A protein surface made of a β-strand flanked by a helix and a loop poses a mixed chemical problem. A binder must replace the water around polar groups with partners of its own, while fitting the nonpolar side chains among them. The surface in this case belonged to dihydroneopterin aldolase from Vibrionaceae, an enzyme of folate biosynthesis.

Target sequence: MKICINGICALGQFGHHEWERLISQRLIIDLKLEVKDCLNDELASSVDYMEVSQSVVNFVENNAYNLIETYAVKISKMVMEKFPALSVRIDITKPGAVSIADSVSVSYLCSKGGAR

Starting minibinder, 93 residues: SSYRNIYFEQKGDERLVYVPTPSKAKEYAERYGNAPILTDEQFKELVKKLKKRKEFKVKLSDDGDNIVVISKDKPDKLVKEVVKIIEDVLKEN

Here is the predicted structure of the unmutated complex.
């Protein structure tokens, strides 16, 4: 079963310029989690979507990096460590990153197992 | 220091800096800590000082959570000027 959490808005500090460390820049984060199929209608058997989303926002807002690619790798690994997901695909979008485009996005897949 | 609850965006040839209202800044600080919070009086003074700058357009965001400072200046100049004005307001009170 795949669960999609779309449009997580978070404020991060990233980039190489001095001014990019004075304030934040907005990121839009989409997650696709692969989880075990829910065979029972049990509330406790599901991933807590709010907790995942809050953990992602907390991570972005408490860490600064040069690259949004670094956020993609570190967030996906954090989610895999904290939540019962078999895999996580993360897409991070920076609106207006290039003035002649609407946005720039990076995509990363993190899966369980040492073969990846 | 840095102001994590204030953020920059670019839309075409316009550069935007979002400054949270005092109530939104309190919500942010309670959740994440370590963010400067202007009092209502300081925020009114901030808006007044920003509006004195003819190169700035200043408006409330659609959701009411932020004021938005809009300029065609380069990002470095816009960000540093907005931060300087915030710091001036913080020092006065």
């Amino acid at each position: 079963m795949k669960i999609c959490i779309n449009g997580i808005c978070a404020l991060g500090q990233f980039g190489h310029h001095e001014w990019e460390r004075l304030i934040s820049q907005r990121l839009i984060i989409d997650l696709k989690l692969e989880v075990k199929d829910c065979l029972n209608d049990e509330l406790a058997s599901s991933v807590d979507y709010m907790e995942v989303s809050q953990s992602v926002v907390n991570f972005v807002e408490n860490n600064a990096y040069n690259l949004i690619e670094t956020y993609a790798v570190k967030i996906s690994k954090m989610v895999m460590e904290k939540f019962p997901a078999l895999s996580v695909r993360i897409d991070i979008t920076k609106p207006g990153a290039v003035s002649i485009a609407d946005s720039v996005s990076v995509s990363y897949l993190c899966s369980k197992g040492g073969a990846r | 220091s840095s102001y994590r609850n204030i953020y920059f965006e670019q839309k075409g040839d316009e550069r935007l800096v979002y400054v949270p209202t005092p109530s939104k800044a309190k919500e942010y600080a309670e959740r994440y800590g370590n963010a400067p919070i202007l009092t209502d009086e300081q925020f009114k003074e901030l808006v007044k000082k920003l509006k004195k700058r003819k190169e700035f357009k200043v408006k409330l965001s659609d959701d009411g959570d932020n004021i938005v400072v809009i300029s065609k200046d380069k990002p470095d100049k816009l960000v540093k000027e907005v931060v300087k004005i915030i710091e001036d307001v913080l020092k006065e009170n």

All structures and outcomes here are predictions from a structural model, plausible but untested by experiment. Each design introduced one mutation into the running best, initially the starting minibinder, and was compared with it.

## Design 1: I6V

I6V was computed to be roughly neutral and was not kept. Ile6, in the binder's first strand, lay against target Ile23 and shared a backbone hydrogen bond with target Ser24. Valine, also β-branched and well suited to a strand, preserved both interactions, suggesting that isoleucine's extra carbon contributed little.

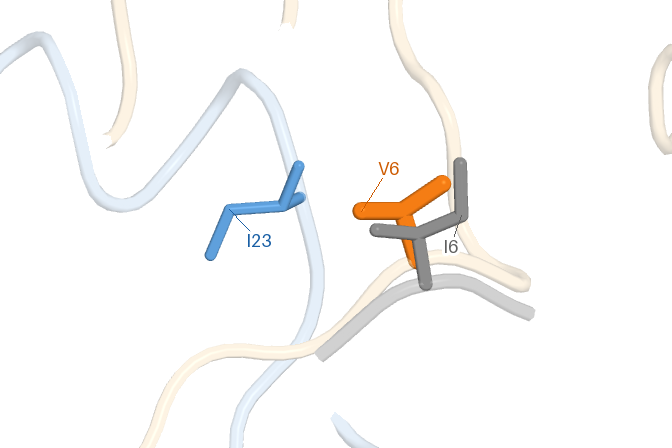
I6V beside target Ile23, with the old side chain in gray, the new one in orange and the target in blue. Only one of the repeated predictions is pictured each time, with dashes for its possible hydrogen bonds; only those that persist from model to model count as bonds in the text.

## Design 2: I6F

I6F was predicted to diminish binding sharply. With phenylalanine in place of the isoleucine that touched target Ile23, the binder could not be placed reliably. Since valine had been tolerated, this strand position probably needed a compact side chain.

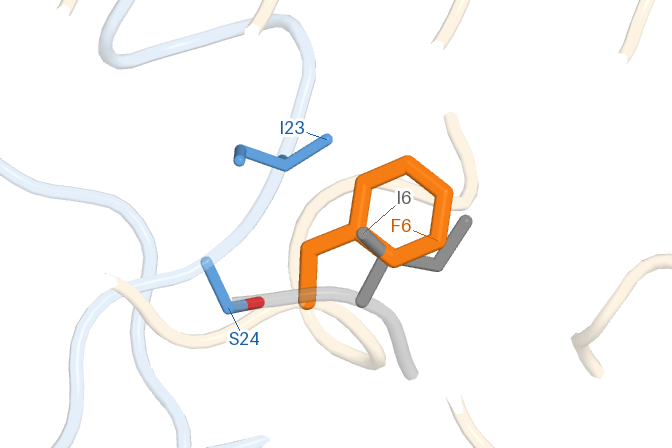
I6F superimposed on the earlier pose, near target Ile23 and Ser24.

## Design 3: E9R

Predicted affinity was much lower with E9R. Glu9, farther along the same binder strand, had formed a salt bridge with target Arg26. Reversing the charge presumably turned attraction into repulsion, and no dependable binding arrangement emerged.

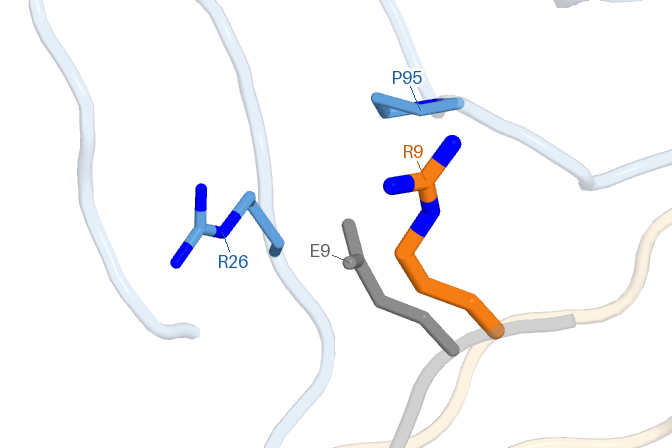
E9R with target Arg26 and Pro95.

## Design 4: V79F

V79F was computed to be strongly unfavorable. Val79, in the binder's third helix, had nestled against target Trp19, Leu22 and Ile23. Phenylalanine matched the nonpolar character of this patch but was probably too large for the space, and the binder's placement became uncertain.

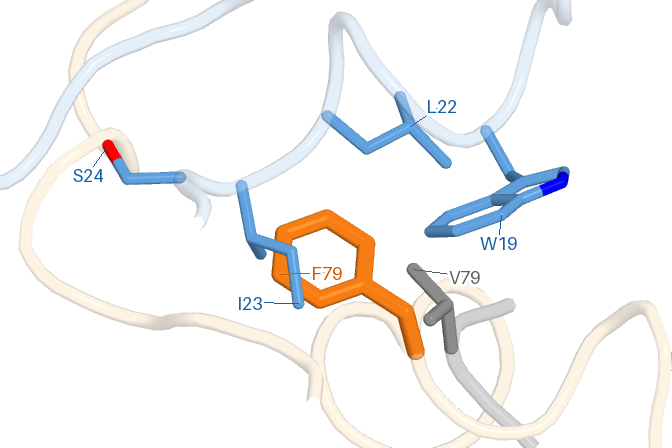
V79F overlaid on the earlier pose, with target Trp19, Leu22, Ile23 and Ser24.

## Design 5: R4F

R4F gave a far lower predicted affinity. From a loop near the binder's N-terminus, Arg4 had hydrogen-bonded to target Gln13 and the backbone of target Glu61, while its own backbone bonded to target Ser24. The mutant yielded no convincing complex, perhaps because a phenyl ring cannot donate hydrogen bonds as arginine does.

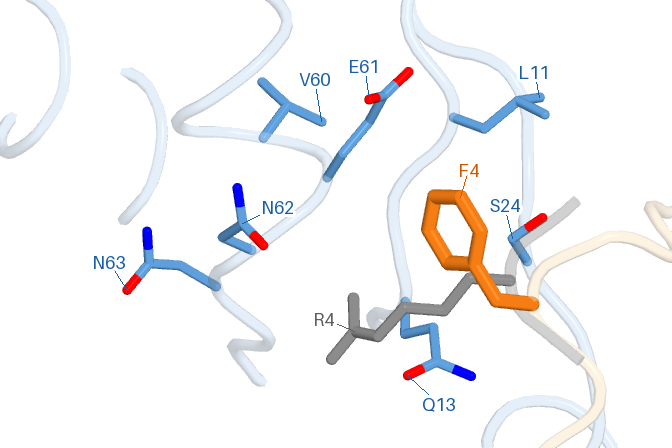
R4F among target residues including Gln13, Ser24 and Glu61.

## Design 6: L78F

L78F was predicted to boost binding greatly, and this design became the running best. Neither leucine nor phenylalanine at this position in the third helix made a persistent contact with the target. Elsewhere, binder Tyr32 lost its packing against target Asn58.

These contacts did not explain the gain. The larger side chain may have improved the binder's internal packing and steadied the helix that carried Val79, but this remained conjecture.

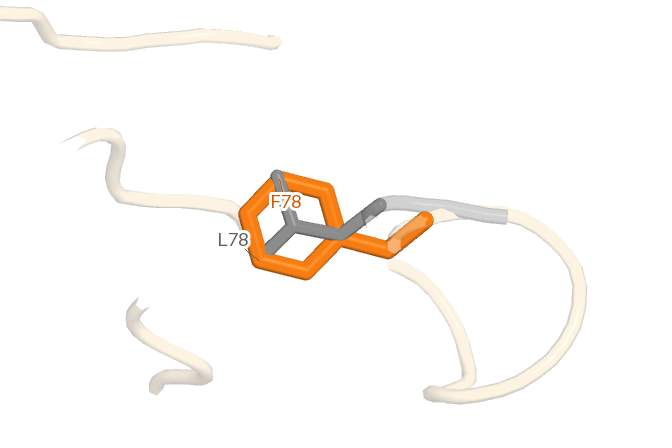
L78F, with no target residue near enough to be drawn.

## Design 7: R4L

Added to the L78F design, R4L was computed to be highly unfavorable. Leucine kept none of arginine's contacts with target Gln13, Ser24 and Glu61. The losses spread: binder Ser2 and Tyr3 gave up hydrogen bonds to target Gln13 and Leu22, respectively, and binder Tyr7 parted from target Arg26. A polar side chain at position 4 apparently helped to position the surrounding segment.

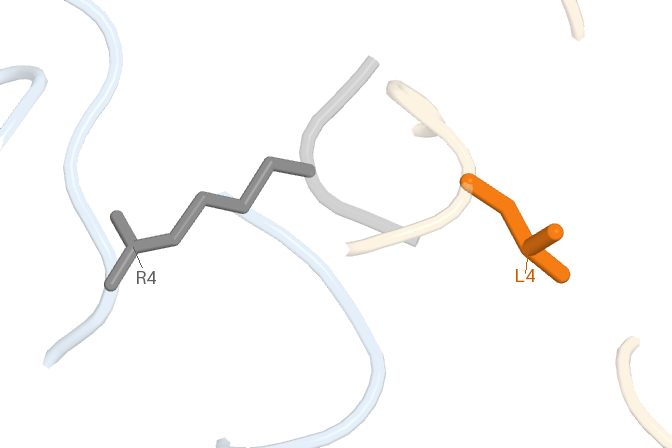
R4L, with the old binder overlaid on the new pose and no target residue within drawing range.

## Design 8: F8V

With F8V, predicted affinity fell steeply. Phe8, in the binder's first strand, had rested on target Trp19 and Ile23 while pairing its backbone with target Ser24. Valine favors strands but offers much less surface, and the mutant had no well-defined binding mode.

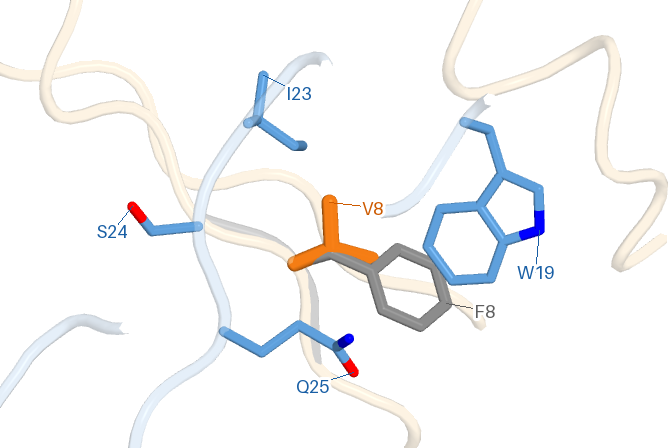
F8V placed on the earlier pose, beside target Trp19, Ile23, Ser24 and Gln25.

## Design 9: F8I

F8I was likewise predicted to diminish binding severely. Although larger than valine, isoleucine also left the complex poorly defined. Together, the two mutations suggested that hydrophobicity alone was insufficient, and that covering target Trp19 and Ile23 took the reach and flat face of an aromatic ring.

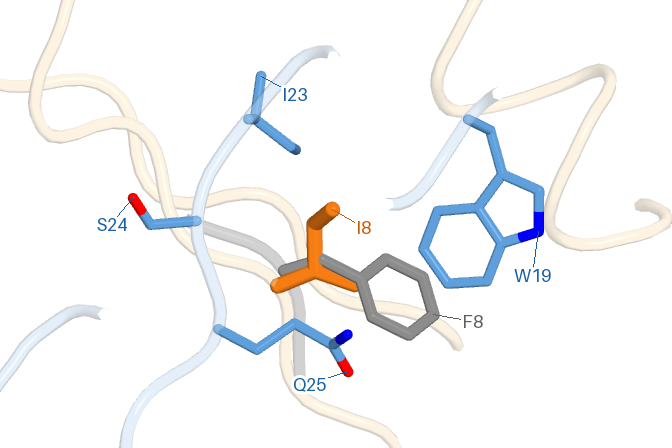
F8I placed on the earlier pose, beside target Trp19, Ile23, Ser24 and Gln25.

## Design 10: R4K

R4K left predicted affinity about the same, and the running best retained arginine. Lysine lost the packing against target Gln13 but preserved the hydrogen bonds to target Ser24 and the Glu61 backbone. A long, positively charged donor, which neither phenylalanine nor leucine supplied, seemed sufficient.

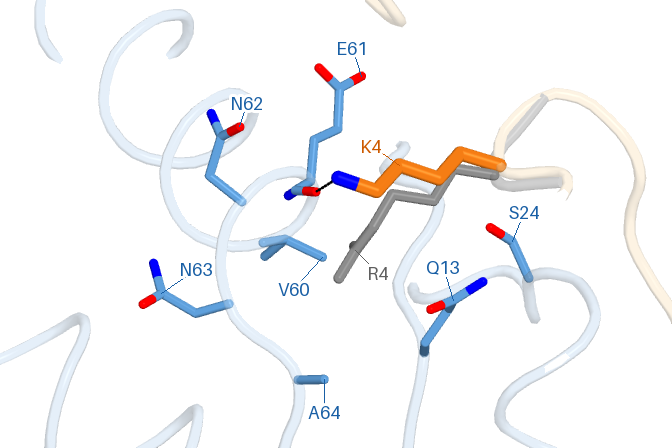
R4K with target Gln13, Ser24 and the segment from Val60 to Ala64.

## Design 11: R4G

R4G was computed to be very unfavorable. Glycine had no side chain to extend toward target Gln13 or Glu61, and no reliable complex was found. Poorly fitting nonpolar bulk was therefore unlikely to be the whole explanation at position 4; the common feature of the unfavorable mutations was loss of the charged donor.

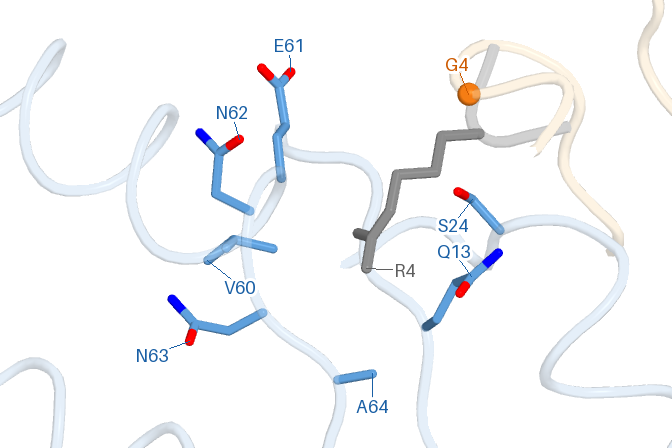
R4G superimposed on the earlier pose, near target residues including Gln13, Ser24 and Glu61.

## Design 12: Q10I

Predicted affinity was far lower for Q10I. Gln10, in the binder's first strand, had hydrogen-bonded to the backbone of Gly96 in a target loop. Isoleucine only grazed that residue and, lacking an amide, probably left its polar backbone without a partner.

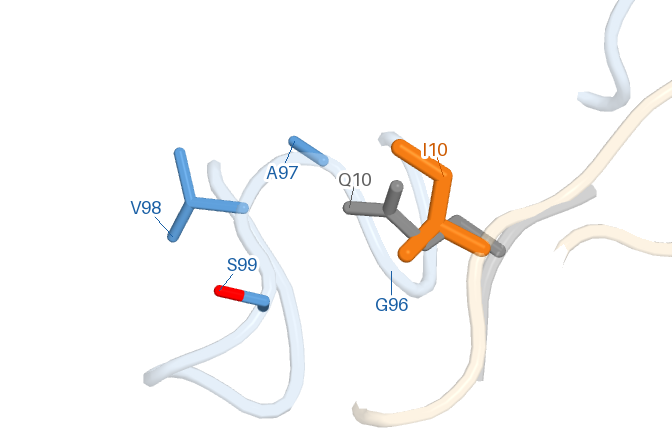
Q10I beside target Gly96, Ala97, Val98 and Ser99.

## Design 13: E9W

E9W was predicted to diminish binding greatly. Tryptophan lay against target Arg26 and also reached target Pro95, but the salt bridge was gone. Aromatic rings can interact well with arginine, yet here the added surface appeared to be a poor substitute for a negative charge.

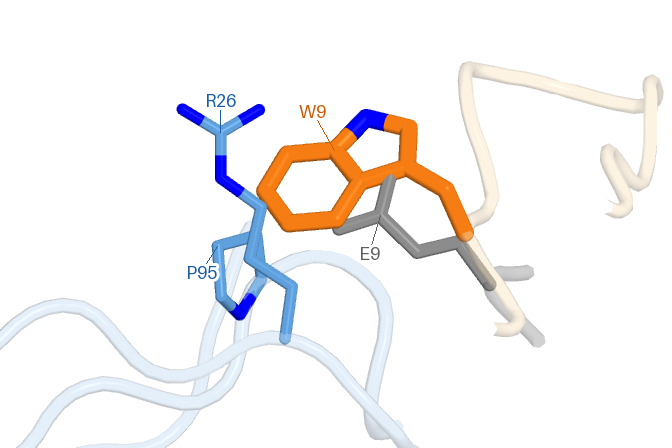
E9W with target Arg26 and Pro95.

## Design 14: Y3M

Y3M was computed to be favorable and joined L78F in the running best. Tyr3, in the binder's N-terminal loop, had shared a backbone hydrogen bond with target Leu22, whereas methionine only brushed target Leu22 and Ile23. Binder Ser2 and Arg4 also lost their contacts with target Gln13, and Arg4 its bond to target Ser24.

In exchange, binder Phe8 gained packing against target Gln25, and binder Glu9 against target Pro95. The benefit thus seemed indirect: releasing the loop may have let the strand settle more closely on the target.

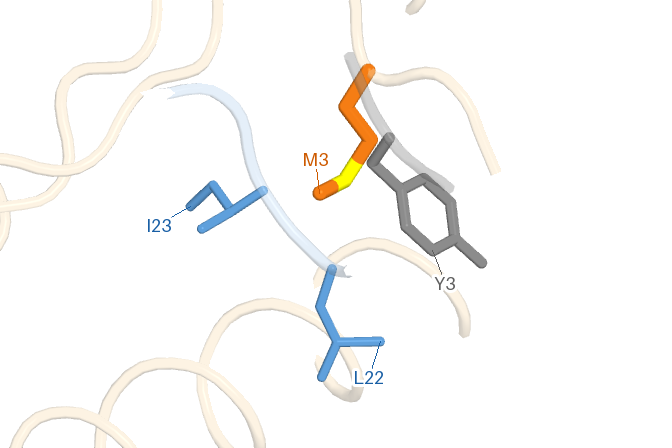
Y3M near target Leu22 and Ile23.

## Design 15: V79L

On the L78F+Y3M background, V79L gave a much lower predicted affinity. Leucine still touched target Trp19 but lost target Ile23, which binder Val83 now met. Binder Glu9 separated from target Pro95, and binder Gln10 lost its bond to target Gly96 and its packing on Ser99. As with phenylalanine, extra bulk was the likely cause, here apparently shifting the binder enough to disturb distant contacts.

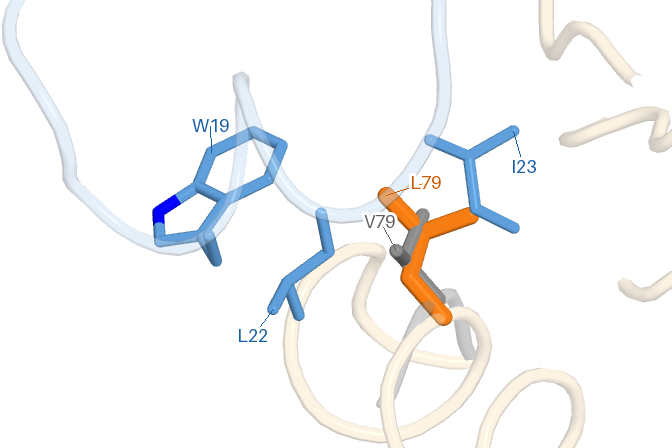
V79L with target Trp19, Leu22 and Ile23.

## Design 16: E9D

E9D was computed to be strongly unfavorable. Aspartate kept the salt bridge to target Arg26 but, being one methylene shorter, no longer packed against it or target Pro95. Binder Phe8 and Gln10 lost contact with target Gln25 and Ser99, respectively, and the return of binder Arg4's earlier contacts did not compensate. Position 9 appeared to need length as well as charge.

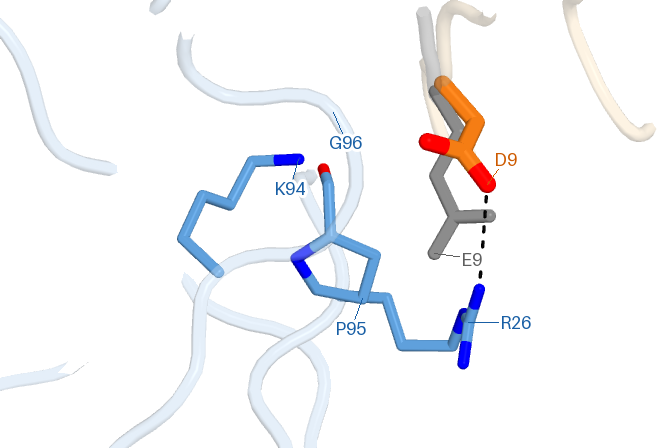
E9D with target Arg26, Lys94, Pro95 and Gly96.

## Design 17: P75F

P75F was predicted to diminish binding markedly. Pro75, in the binder's third helix, had set its small ring against target Trp19, a common pairing in proteins. The mutant could not be positioned with confidence, possibly because phenylalanine crowded the tryptophan or removed proline's backbone restraint.

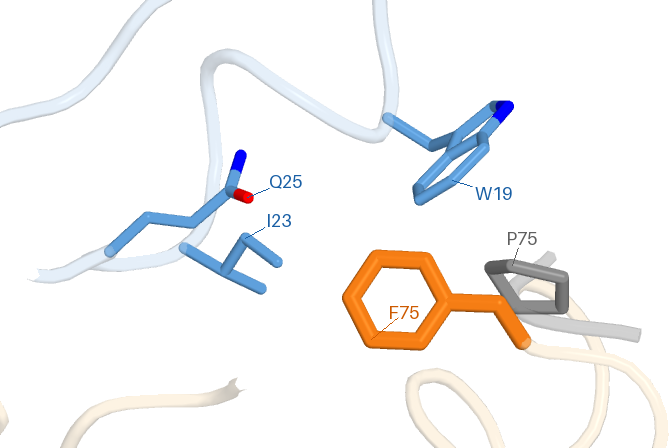
P75F near target Trp19, Ile23 and Gln25.

## Design 18: Y7M

Y7M lowered predicted affinity by a wide margin. Tyr7, in the binder's first strand, had spanned target Leu11, Ser24 and Arg26, of which methionine kept only Leu11. Binder Glu9 lost target Pro95, and binder Ile6 replaced Val17 against target Ile23. Although binder Arg4 regained hydrogen bonds, a thin, flexible chain seemed unable to stand in for the broad ring.

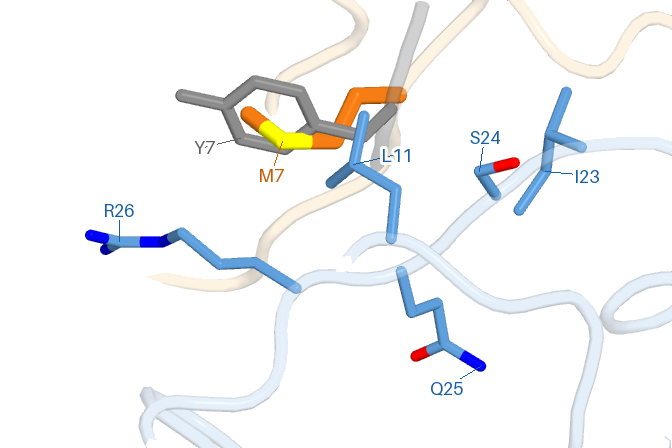
Y7M with target Leu11 and the segment from Ile23 to Arg26.

## The resulting binder

The best design overall was Y3M+L78F, with a predicted affinity far higher than that of the start and a confidently modelled interface.

Final sequence: SSMRNIYFEQKGDERLVYVPTPSKAKEYAERYGNAPILTDEQFKELVKKLKKRKEFKVKLSDDGDNIVVISKDKPDKFVKEVVKIIEDVLKEN

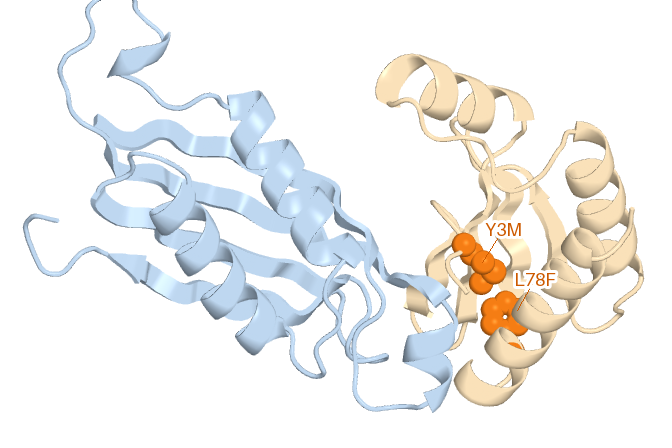
The final complex, with the target in pale blue, the binder in pale orange and the Y3M+L78F side chains as orange spheres.

The predictions favored Met3 and Phe78 in the binder, although neither held the target firmly itself. The interface rested largely on binder strand positions 7 to 10, with a backbone hydrogen bond to target Ser24. Aromatic rings were preferred at position 7, over target Leu11 and Arg26, and at position 8, over target Trp19 and Ile23. Position 9 called for glutamate's charge and reach opposite target Arg26, and position 10 for a hydrogen-bonding side chain facing target Gly96.

Around this strand, the favored design set compact Pro75 and Val79, along with Asp76, against target Trp19, placed Val17 and Val79 on target Ile23, and paired Lys80 with target Glu18. A long, positive side chain was preferred at binder position 4, although this was examined only before Y3M loosened that loop. The predictions argued against added bulk at binder positions 6, 75 and 79, against removing the rings at 7 and 8, and against trading the polar interactions at 9 and 10 for nonpolar surface.